The target is the S4 domain-containing protein YaaA.

Target sequence: MVQKIKIDTEYITLGQFLKLAELIDSGGMAKWFLSEYEIKVNGQQDQRRGRKLRAGDKISIQNAGSFEIV

Starting nanobody, numbered sequentially rather than by an antibody scheme: EVQVVESGGGLVQPGGSLRLSCAASGFSSSFEILRIGWYRQAPGNQHERVAIIFNDLPLIYPDSVKGRFTISRDNAKNTGYLQMNSLKSEDTAVYYCATRLLSRSGERYDYWGQGTQVTVSS

Modelled complex:
Amino acid sequence: MVQKIKIDTEYITLGQFLKLAELIDSGGMAKWFLSEYEIKVNGQQDQRRGRKLRAGDKISIQNAGSFEIV
Amino acid sequence: EVQVVESGGGLVQPGGSLRLSCAASGFSSSFEILRIGWYRQAPGNQHERVAIIFNDLPLIYPDSVKGRFTISRDNAKNTGYLQMNSLKSEDTAVYYCATRLLSRSGERYDYWGQGTQVTVSS
């Protein structure tokens, strides 16, 4: 299962992605989520709230599935 | 036609437990349930998000229910569950289930149930 996340900017941060994907309901939850759940960006683990994500980037989150920035 | 039906509500004394079920049906096998969510509304209040299970990842939102409520799903039955333990009077509300379906083409569709009443009273 791959959910496509559309952006209208050059990039969004990993923290912004979590809210846009509705995994958190406020930006303040991003730090907590990133401390609790393993995230891979393009196959590499990345837990940085400020990681920039651009169209074509693929995100996987344990038990939540896969996402693609479009 | 897609249907979402809640069950398991009722009257329980403080400290008691209830298990709510959310059964989704009426969609073809080309759809998957992306997430199942539980929301509640007490009279005079707005809807409060209680919990979702996103794919297989459970998330509990209000601090007041953490440690007391858990969410799960059974994919073979297209059914989600909210286990509510150590119930308090402030948990009294109508509980609504919402499901999000994902099509093969990536389209998302949200469906809501009619609600099930939970009353915690001595």
């Amino acid at each position: 299962m791959v959910q496509k996340i559309k952006i209208d900017t050059e990039y969004i941060t990993l923290g912004q992605f979590l809210k846009l994907a509705e995994l958190i309901d406020s930006g303040g939850m991003a730090k907590w989520f990133l401390s609790e759940y393993e995230i891979k960006v393009n196959g590499q683990q990345d837990q940085r709230r400020g990681r920039k994500l651009r169209a074509g980037d693929k995100i996987s989150i344990q038990n939540a599935g896969s996402f693609e920035i479009v | 036609e897609v249907q979402v039906v809640e069950s398991g509500g009722g009257l329980v004394q403080p400290g008691g437990s209830l298990r709510l079920s959310c059964a989704a049906s009426g969609f073809s096998s080309s759809f998957e349930i992306l997430r199942i969510g539980w929301y509640r509304q007490a009279p005079g209040n707005q809807h409060e998000r209680v919990a979702i299970i996103f794919n297989d990842l459970p998330l509990i939102y209000p601090d007041s229910v953490k440690g007391r409520f858990t969410i799960s799903r059974d994919n073979a039955k297209n059914t989600g569950y909210l286990q509510m333990n150590s119930l308090k009077s402030e948990d009294t509300a109508v509980y609504y289930c919402a499901t999000r379906l994902l099509s093969r083409s990536g389209e998302r569709y949200d469906y809501w149930g009619q609600g099930t009443q939970v009353t915690v009273s001595s």

All structures and binding changes described here are computed predictions, not experimental observations.

## Design 1

What does P58A+L59Y do to the strength of the complex? It weakens predicted binding. In the starting CDR2, P58 grazes target Y37 and L59 rests on target F33. The mutant cannot be placed reliably, so neither mutation can be singled out. The starting nanobody remains the parent sequence.

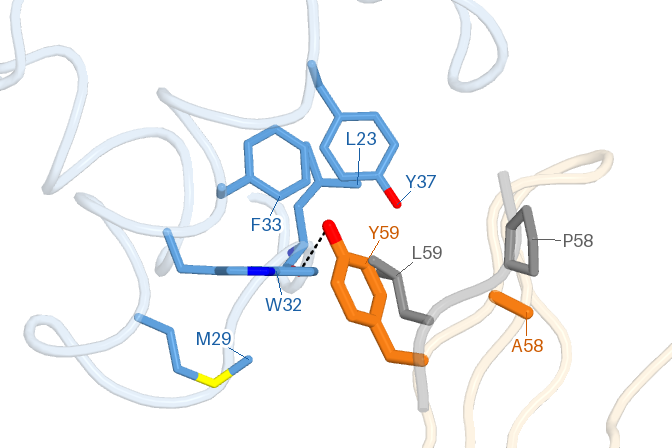
P58A+L59Y near target F33 and Y37, with old side chains gray, new ones orange and target residues blue. Each close-up shows one of several predicted models, with close polar atoms joined by dashes; the text counts only contacts that most of the models share.

## Design 2

Can you tell whether F54I+R100L affects binding? It seems to: predicted binding weakens, and the pose becomes uncertain. F54 in CDR2 covers hydrophobic target residues L23, A64 and F67, while R100 in CDR3 forms a salt bridge with target E22. Isoleucine may fit that patch poorly, and leucine cannot supply the charge.

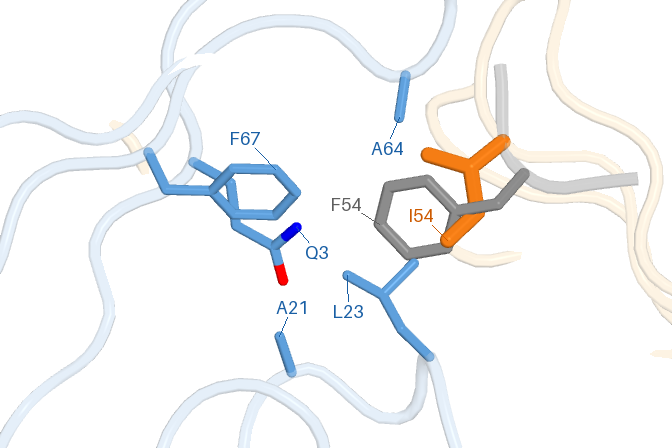
F54I beside target L23, A64 and F67.

## Design 3

Should we expect L34Y+D56E to leave binding intact, or change it? The prediction is a change for the better. In CDR1, L34 only brushes target Q3, whereas Y34 lies against target E22 and hydrogen-bonds to it, a plausible source of the gain. In CDR2, E56 keeps the backbone hydrogen bond to target N63. Both mutations enter the parent sequence.

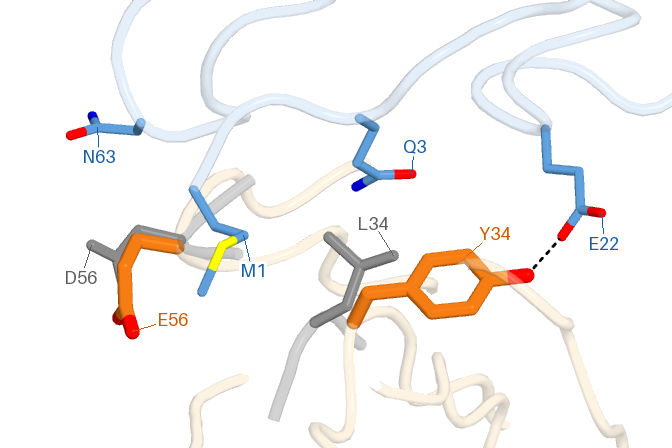
L34Y+D56E with target Q3, E22 and N63.

## Design 4

Does Y34N+F54Y+R108Y cost us any binding? No, it gains predicted binding and becomes the parent sequence. Y54 stays on target L23 and F67 and adds a hydrogen bond to the target's A21 backbone, presumably through its hydroxyl. N34 and CDR3's Y108 give up contacts with target E22, which gains a salt bridge from framework R49. Y108 also loses a bond to the target's L20 backbone and settles on target Q3. No mutation can take sole credit.

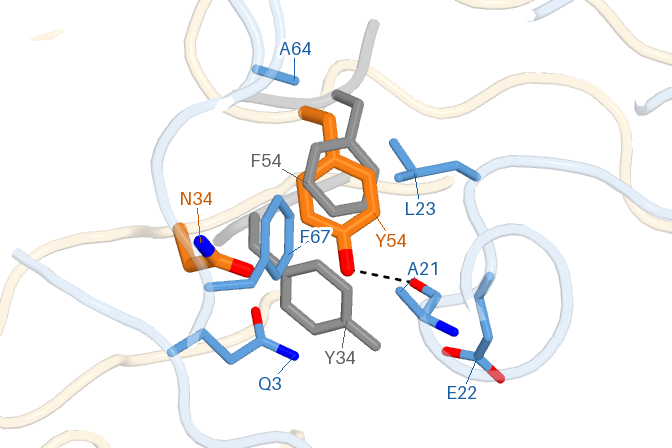
Y34N+F54Y with target Q3, A21, E22, L23 and F67.

## Design 5

What does R35A+Y54G+E107D do to the complex? It greatly weakens predicted binding and leaves no dependable pose. Alanine removes CDR1's salt bridge to target E22, and glycine strips the ring from the hydrophobic patch. Binder E107 has no lasting target contact, so it probably matters less.

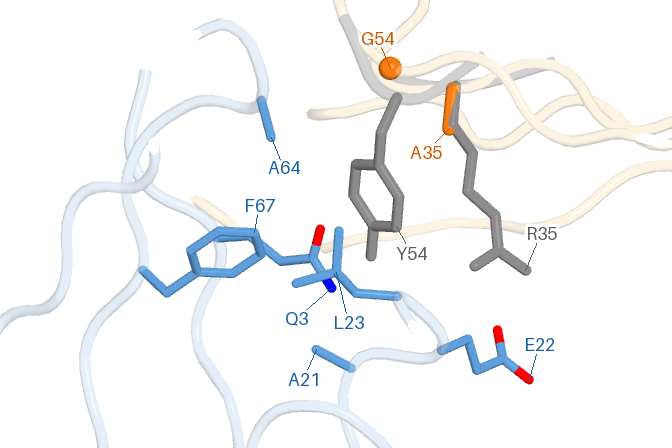
R35A+Y54G, overlaid on the parent pose, near target E22, L23 and F67.

## Design 6

Does L57I+R100N affect how the nanobody binds? It seems to: modelled binding falls sharply, with no reliable placement. L57 in CDR2 nestles among target F33, Y37, N63 and A64, where isoleucine's earlier branch may fit badly. Asparagine also cannot replace R100's salt bridge to target E22.

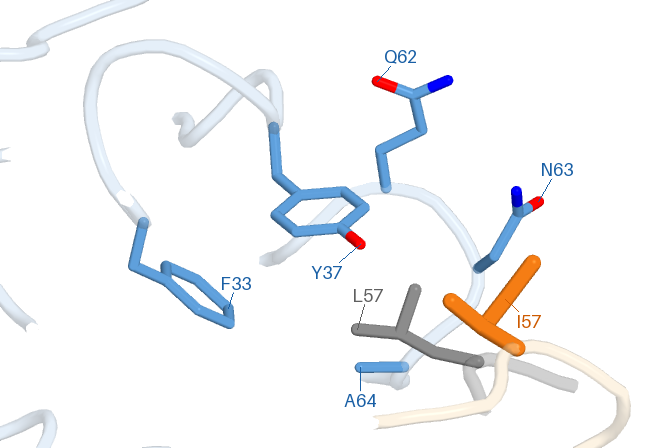
L57I, overlaid on the parent pose, among target F33, Y37, N63 and A64.

## Design 7

Should Y54R+R104K preserve binding, or change it? The prediction is much worse, and the pose is unresolved. CDR3's R104 leans on target M1, and lysine is a mild substitute. The likelier problem is R54, which would bring a charge to the patch around target L23 and F67.

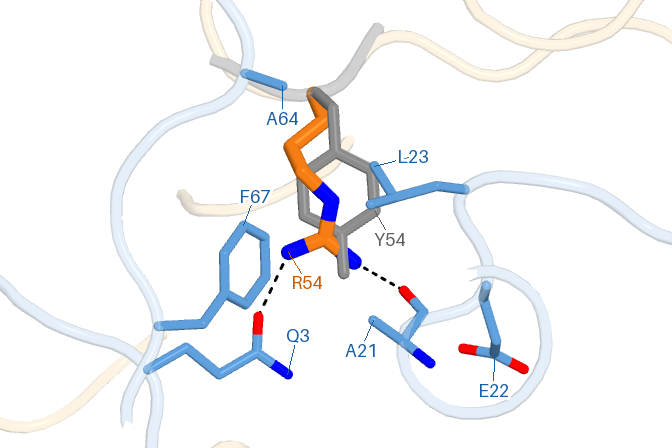
Y54R beside target A21, L23 and F67.

## Design 8

Does Y54E+L57W+Y61N cost us anything? Yes, much predicted binding is lost, along with any trustworthy pose. These CDR2 mutations put charge at the hydrophobic patch, add bulk beside target F33 and Y37, and remove a ring from target I24, D25 and M29. Any could be harmful.

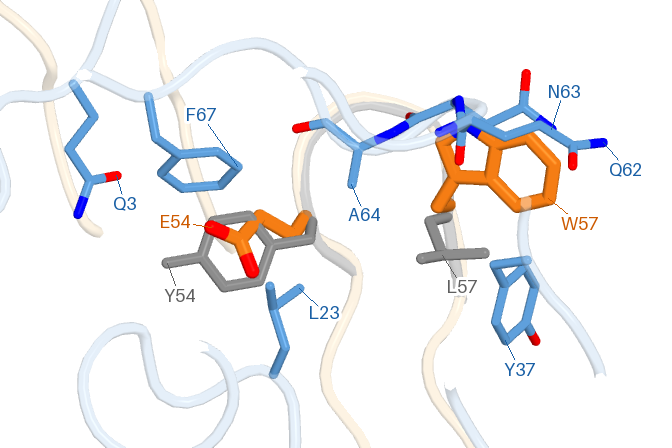
Y54E+L57W, overlaid on the parent pose, near target L23, Y37, A64 and F67.

## Design 9

What does R35Y+Y61F+G106E do to binding strength? It lowers it greatly in the prediction. Y35 trades the salt bridge to target E22 for a hydrogen bond. F61 keeps its packing but loses the hydrogen bond to the target's L23 backbone. In CDR3, E106 loses glycine's backbone bond to target K4 and approaches target E68, which may repel it.

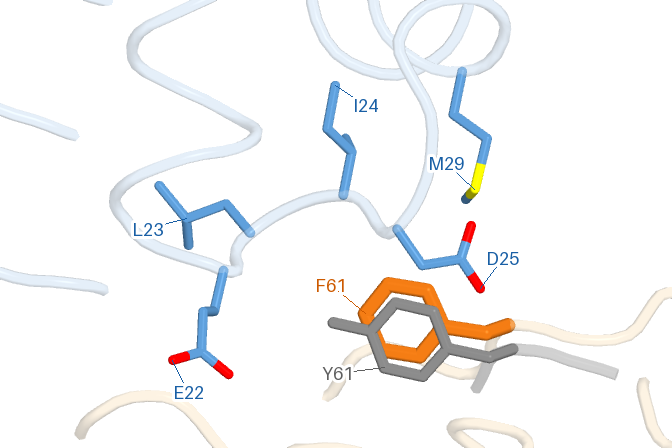
Y61F with target L23, I24, D25 and M29.

## Design 10

Can you tell whether L57S+R100S alters binding? It seems to: computed binding drops steeply, and no convincing pose emerges. Small, neutral serine probably replaces neither L57's packing against target F33 and Y37 nor R100's charge pairing with target E22.

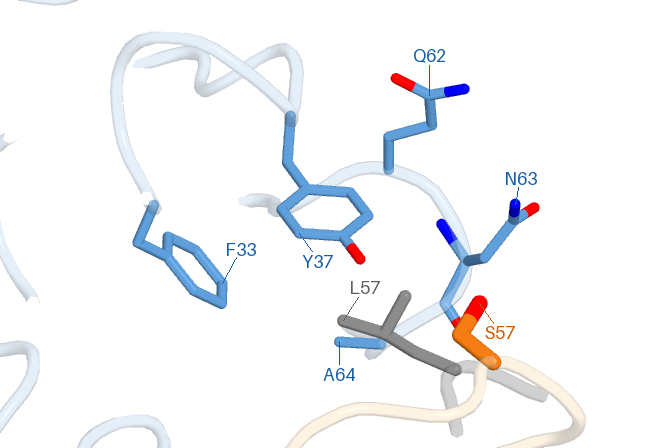
L57S, overlaid on the parent pose, near target F33, Y37 and N63.

## Design 11

Should we expect S30D+L57I to leave binding intact? No, it is predicted to become far weaker. CDR1 position 30 only skims target M1 either way. I57, however, loses target F33 and the backbone bond to target N63, while binder L59 loses target F33 and Y37. This suggests that leucine's shape matters at 57, beyond its hydrophobicity.

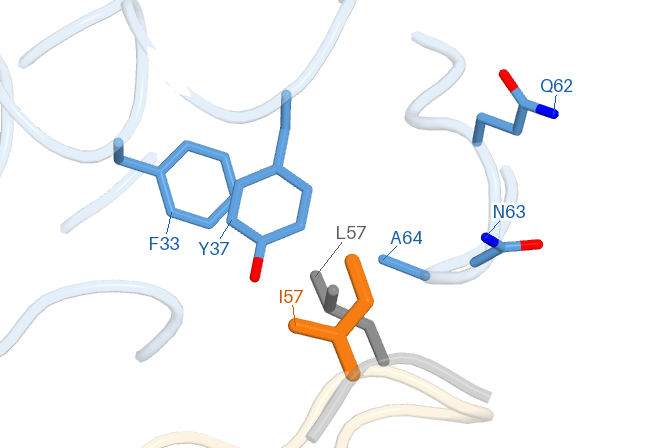
L57I with target F33, Y37, N63 and A64.

## Design 12

Does Y54N+L102F carry a binding cost? Yes, a large predicted one, and the nanobody's placement is unclear. Asparagine is probably too small and polar to cover target L23 and F67. In CDR3, phenylalanine may also disturb L102's fit against target M1 and Q3.

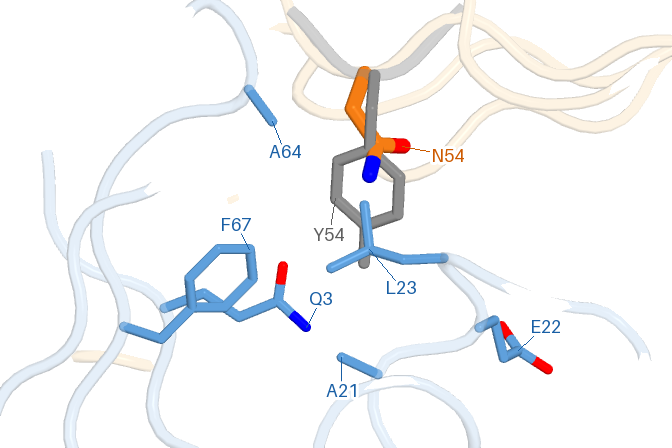
Y54N, overlaid on the parent pose, beside target A21, L23 and F67.

## Design 13

What does E32P+R35Q+N55G do to the complex? It severely weakens modelled binding, leaving the pose in doubt. In the parent, E32 touches target M1, R35 pairs with target E22, and N55 hydrogen-bonds to the target's N63 backbone. Besides removing those side chains, the mutations may reshape CDR1 through proline and loosen CDR2 through glycine.

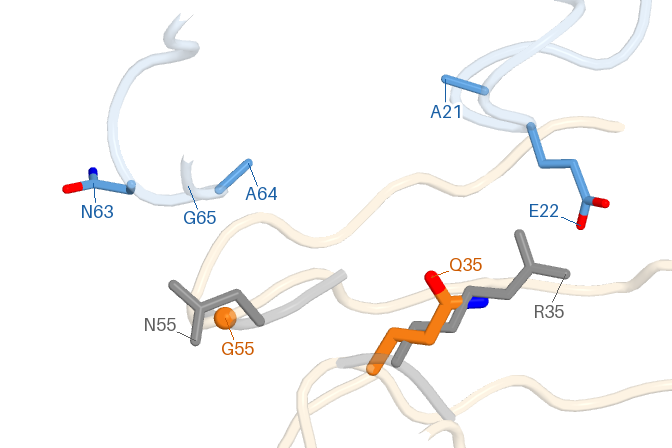
R35Q+N55G near target E22, N63 and A64.

## Design 14

Does Y54L+E107T affect binding? It doesn't appear to: the prediction is about the same, and the parent sequence stays. L54 loses the bond to the target's A21 backbone but covers target L23, A64 and F67, while T107 makes no stable contact. Binder R35 and R49 exchange their salt bridges with target E22 for bonds to its backbone. A well-fitting hydrophobe seems sufficient at 54.

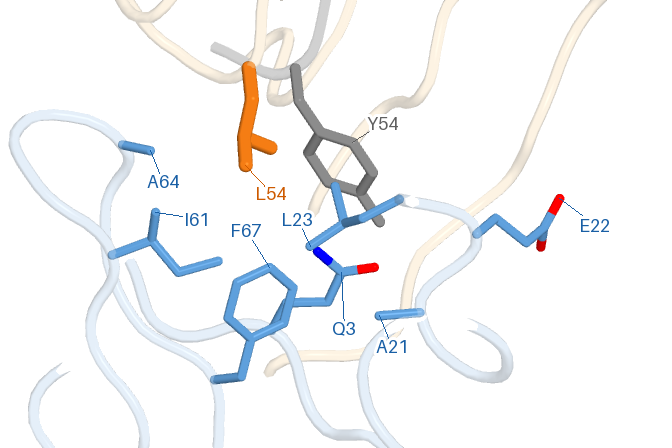
Y54L with target A21, L23, A64 and F67.

## Design 15

Should E32Y+N55Y+Y108N preserve binding, or change it? It changes predicted binding greatly for the worse. Y32 still meets target M1, but Y55 bonds to the backbone of target M1 instead of N63, and N108 largely withdraws from target Q3. Binder L57 also loses target F33, suggesting that CDR2 sits less well.

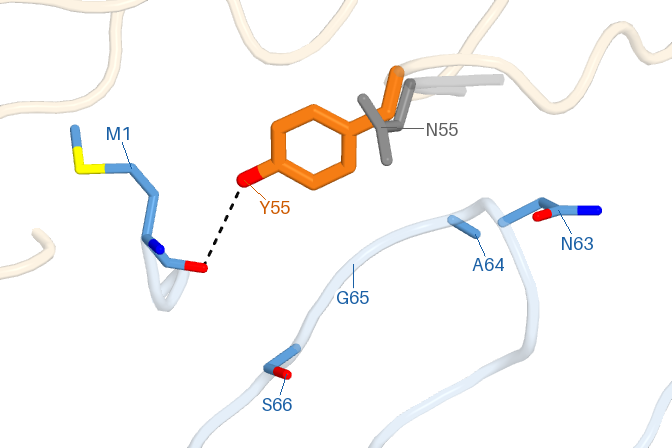
N55Y with target M1, N63, A64 and G65.

## Design 16

Does E56L+R100H cost us any binding? Yes, predicted binding declines. L56 keeps the backbone bond to target N63, which needs no particular side chain. H100, shorter and mostly neutral, loses the salt bridge to target E22 and scarcely reaches target Q3, making it the likelier cause.

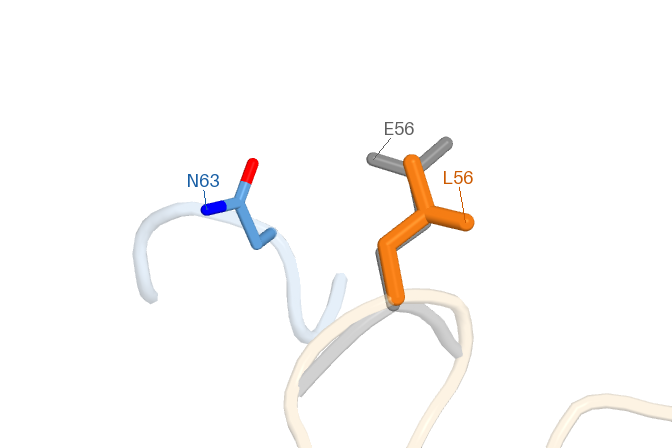
E56L beside target N63.

## Design 17

What does S30L+N55T do to binding strength? It reduces it in the prediction. Position 30 remains marginal to target M1, while T55 loses asparagine's bond to the target's N63 backbone and most contact with target A64. Threonine may lack the necessary reach.

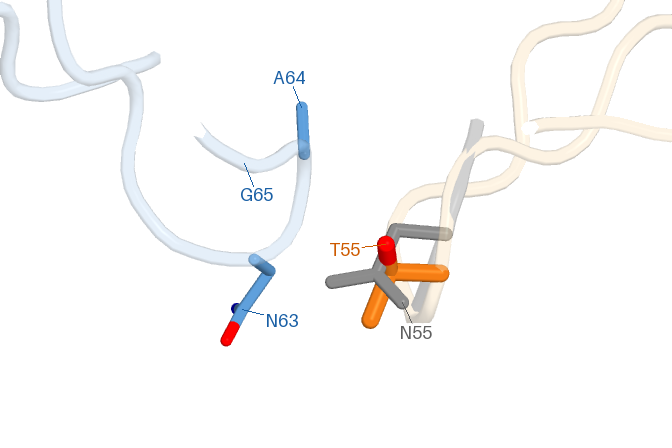
N55T near target N63, A64 and G65.

## Design 18

Can you tell whether R35L+R104W affects binding? It seems to: predicted binding improves, and both mutations are kept. L35 gives up the salt bridge to target E22 and has no persistent contact, while W104 lies on target M1 as arginine does in the parent. Binder Y54 and R100 gain hydrogen bonds to target Q3, and R49 gains one to the target's E22 backbone. These bonds, or tryptophan's broad face against methionine, may explain the gain.

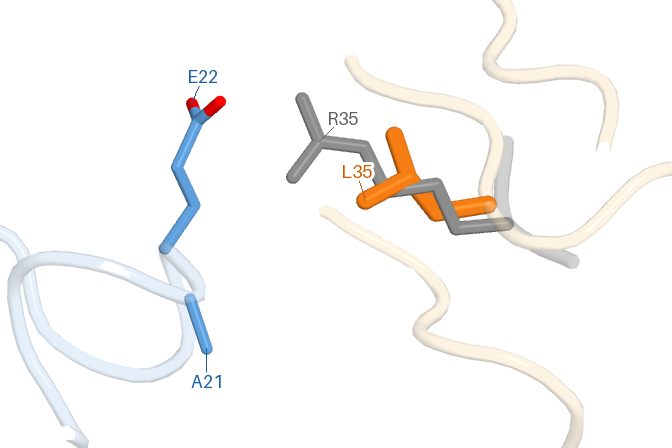
R35L near target A21 and E22.

## What the predictions favor

Design 18 is the best overall. It carries L34N+R35L+F54Y+D56E+R104W+R108Y, has a confidently modelled interface, and is predicted to bind far better than the start.

Final sequence: EVQVVESGGGLVQPGGSLRLSCAASGFSSSFEINLIGWYRQAPGNQHERVAIIYNELPLIYPDSVKGRFTISRDNAKNTGYLQMNSLKSEDTAVYYCATRLLSWSGEYYDYWGQGTQVTVSS

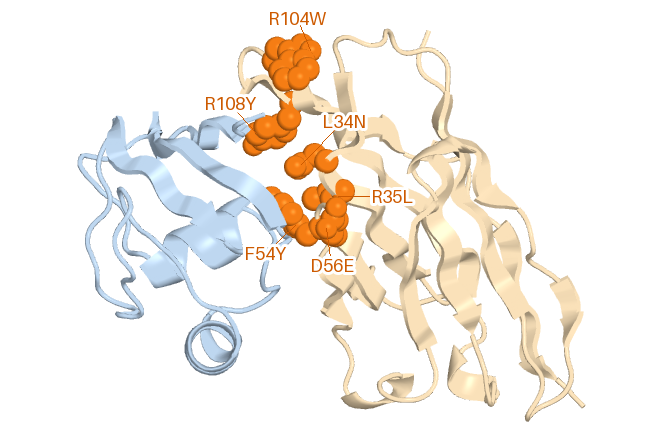
The final complex, with the target pale blue, the binder pale orange and side chains that differ from the start as orange spheres.

Because mutations come in groups, preferences at single positions are inferences. The predictions favor an interface carried by CDR2: tyrosine, phenylalanine or leucine at 54 against target L23 and F67, asparagine at 55 for the target's N63 backbone, leucines at 57 and 59 by target F33 and Y37, and tyrosine at 61 by target M29. Position 56 bonds through its backbone and seems more permissive.

They also favor arginines at 49 and 100 for target E22, whereas 35 needs no charge when leucine there accompanies W104. In CDR3, the preferred combination is L102, W104, G106 and Y108 along the target's first residues. Avoid charged, tiny or small polar residues at 54, and replacements for N55, L57 or R100: every design containing one is predicted to bind more weakly.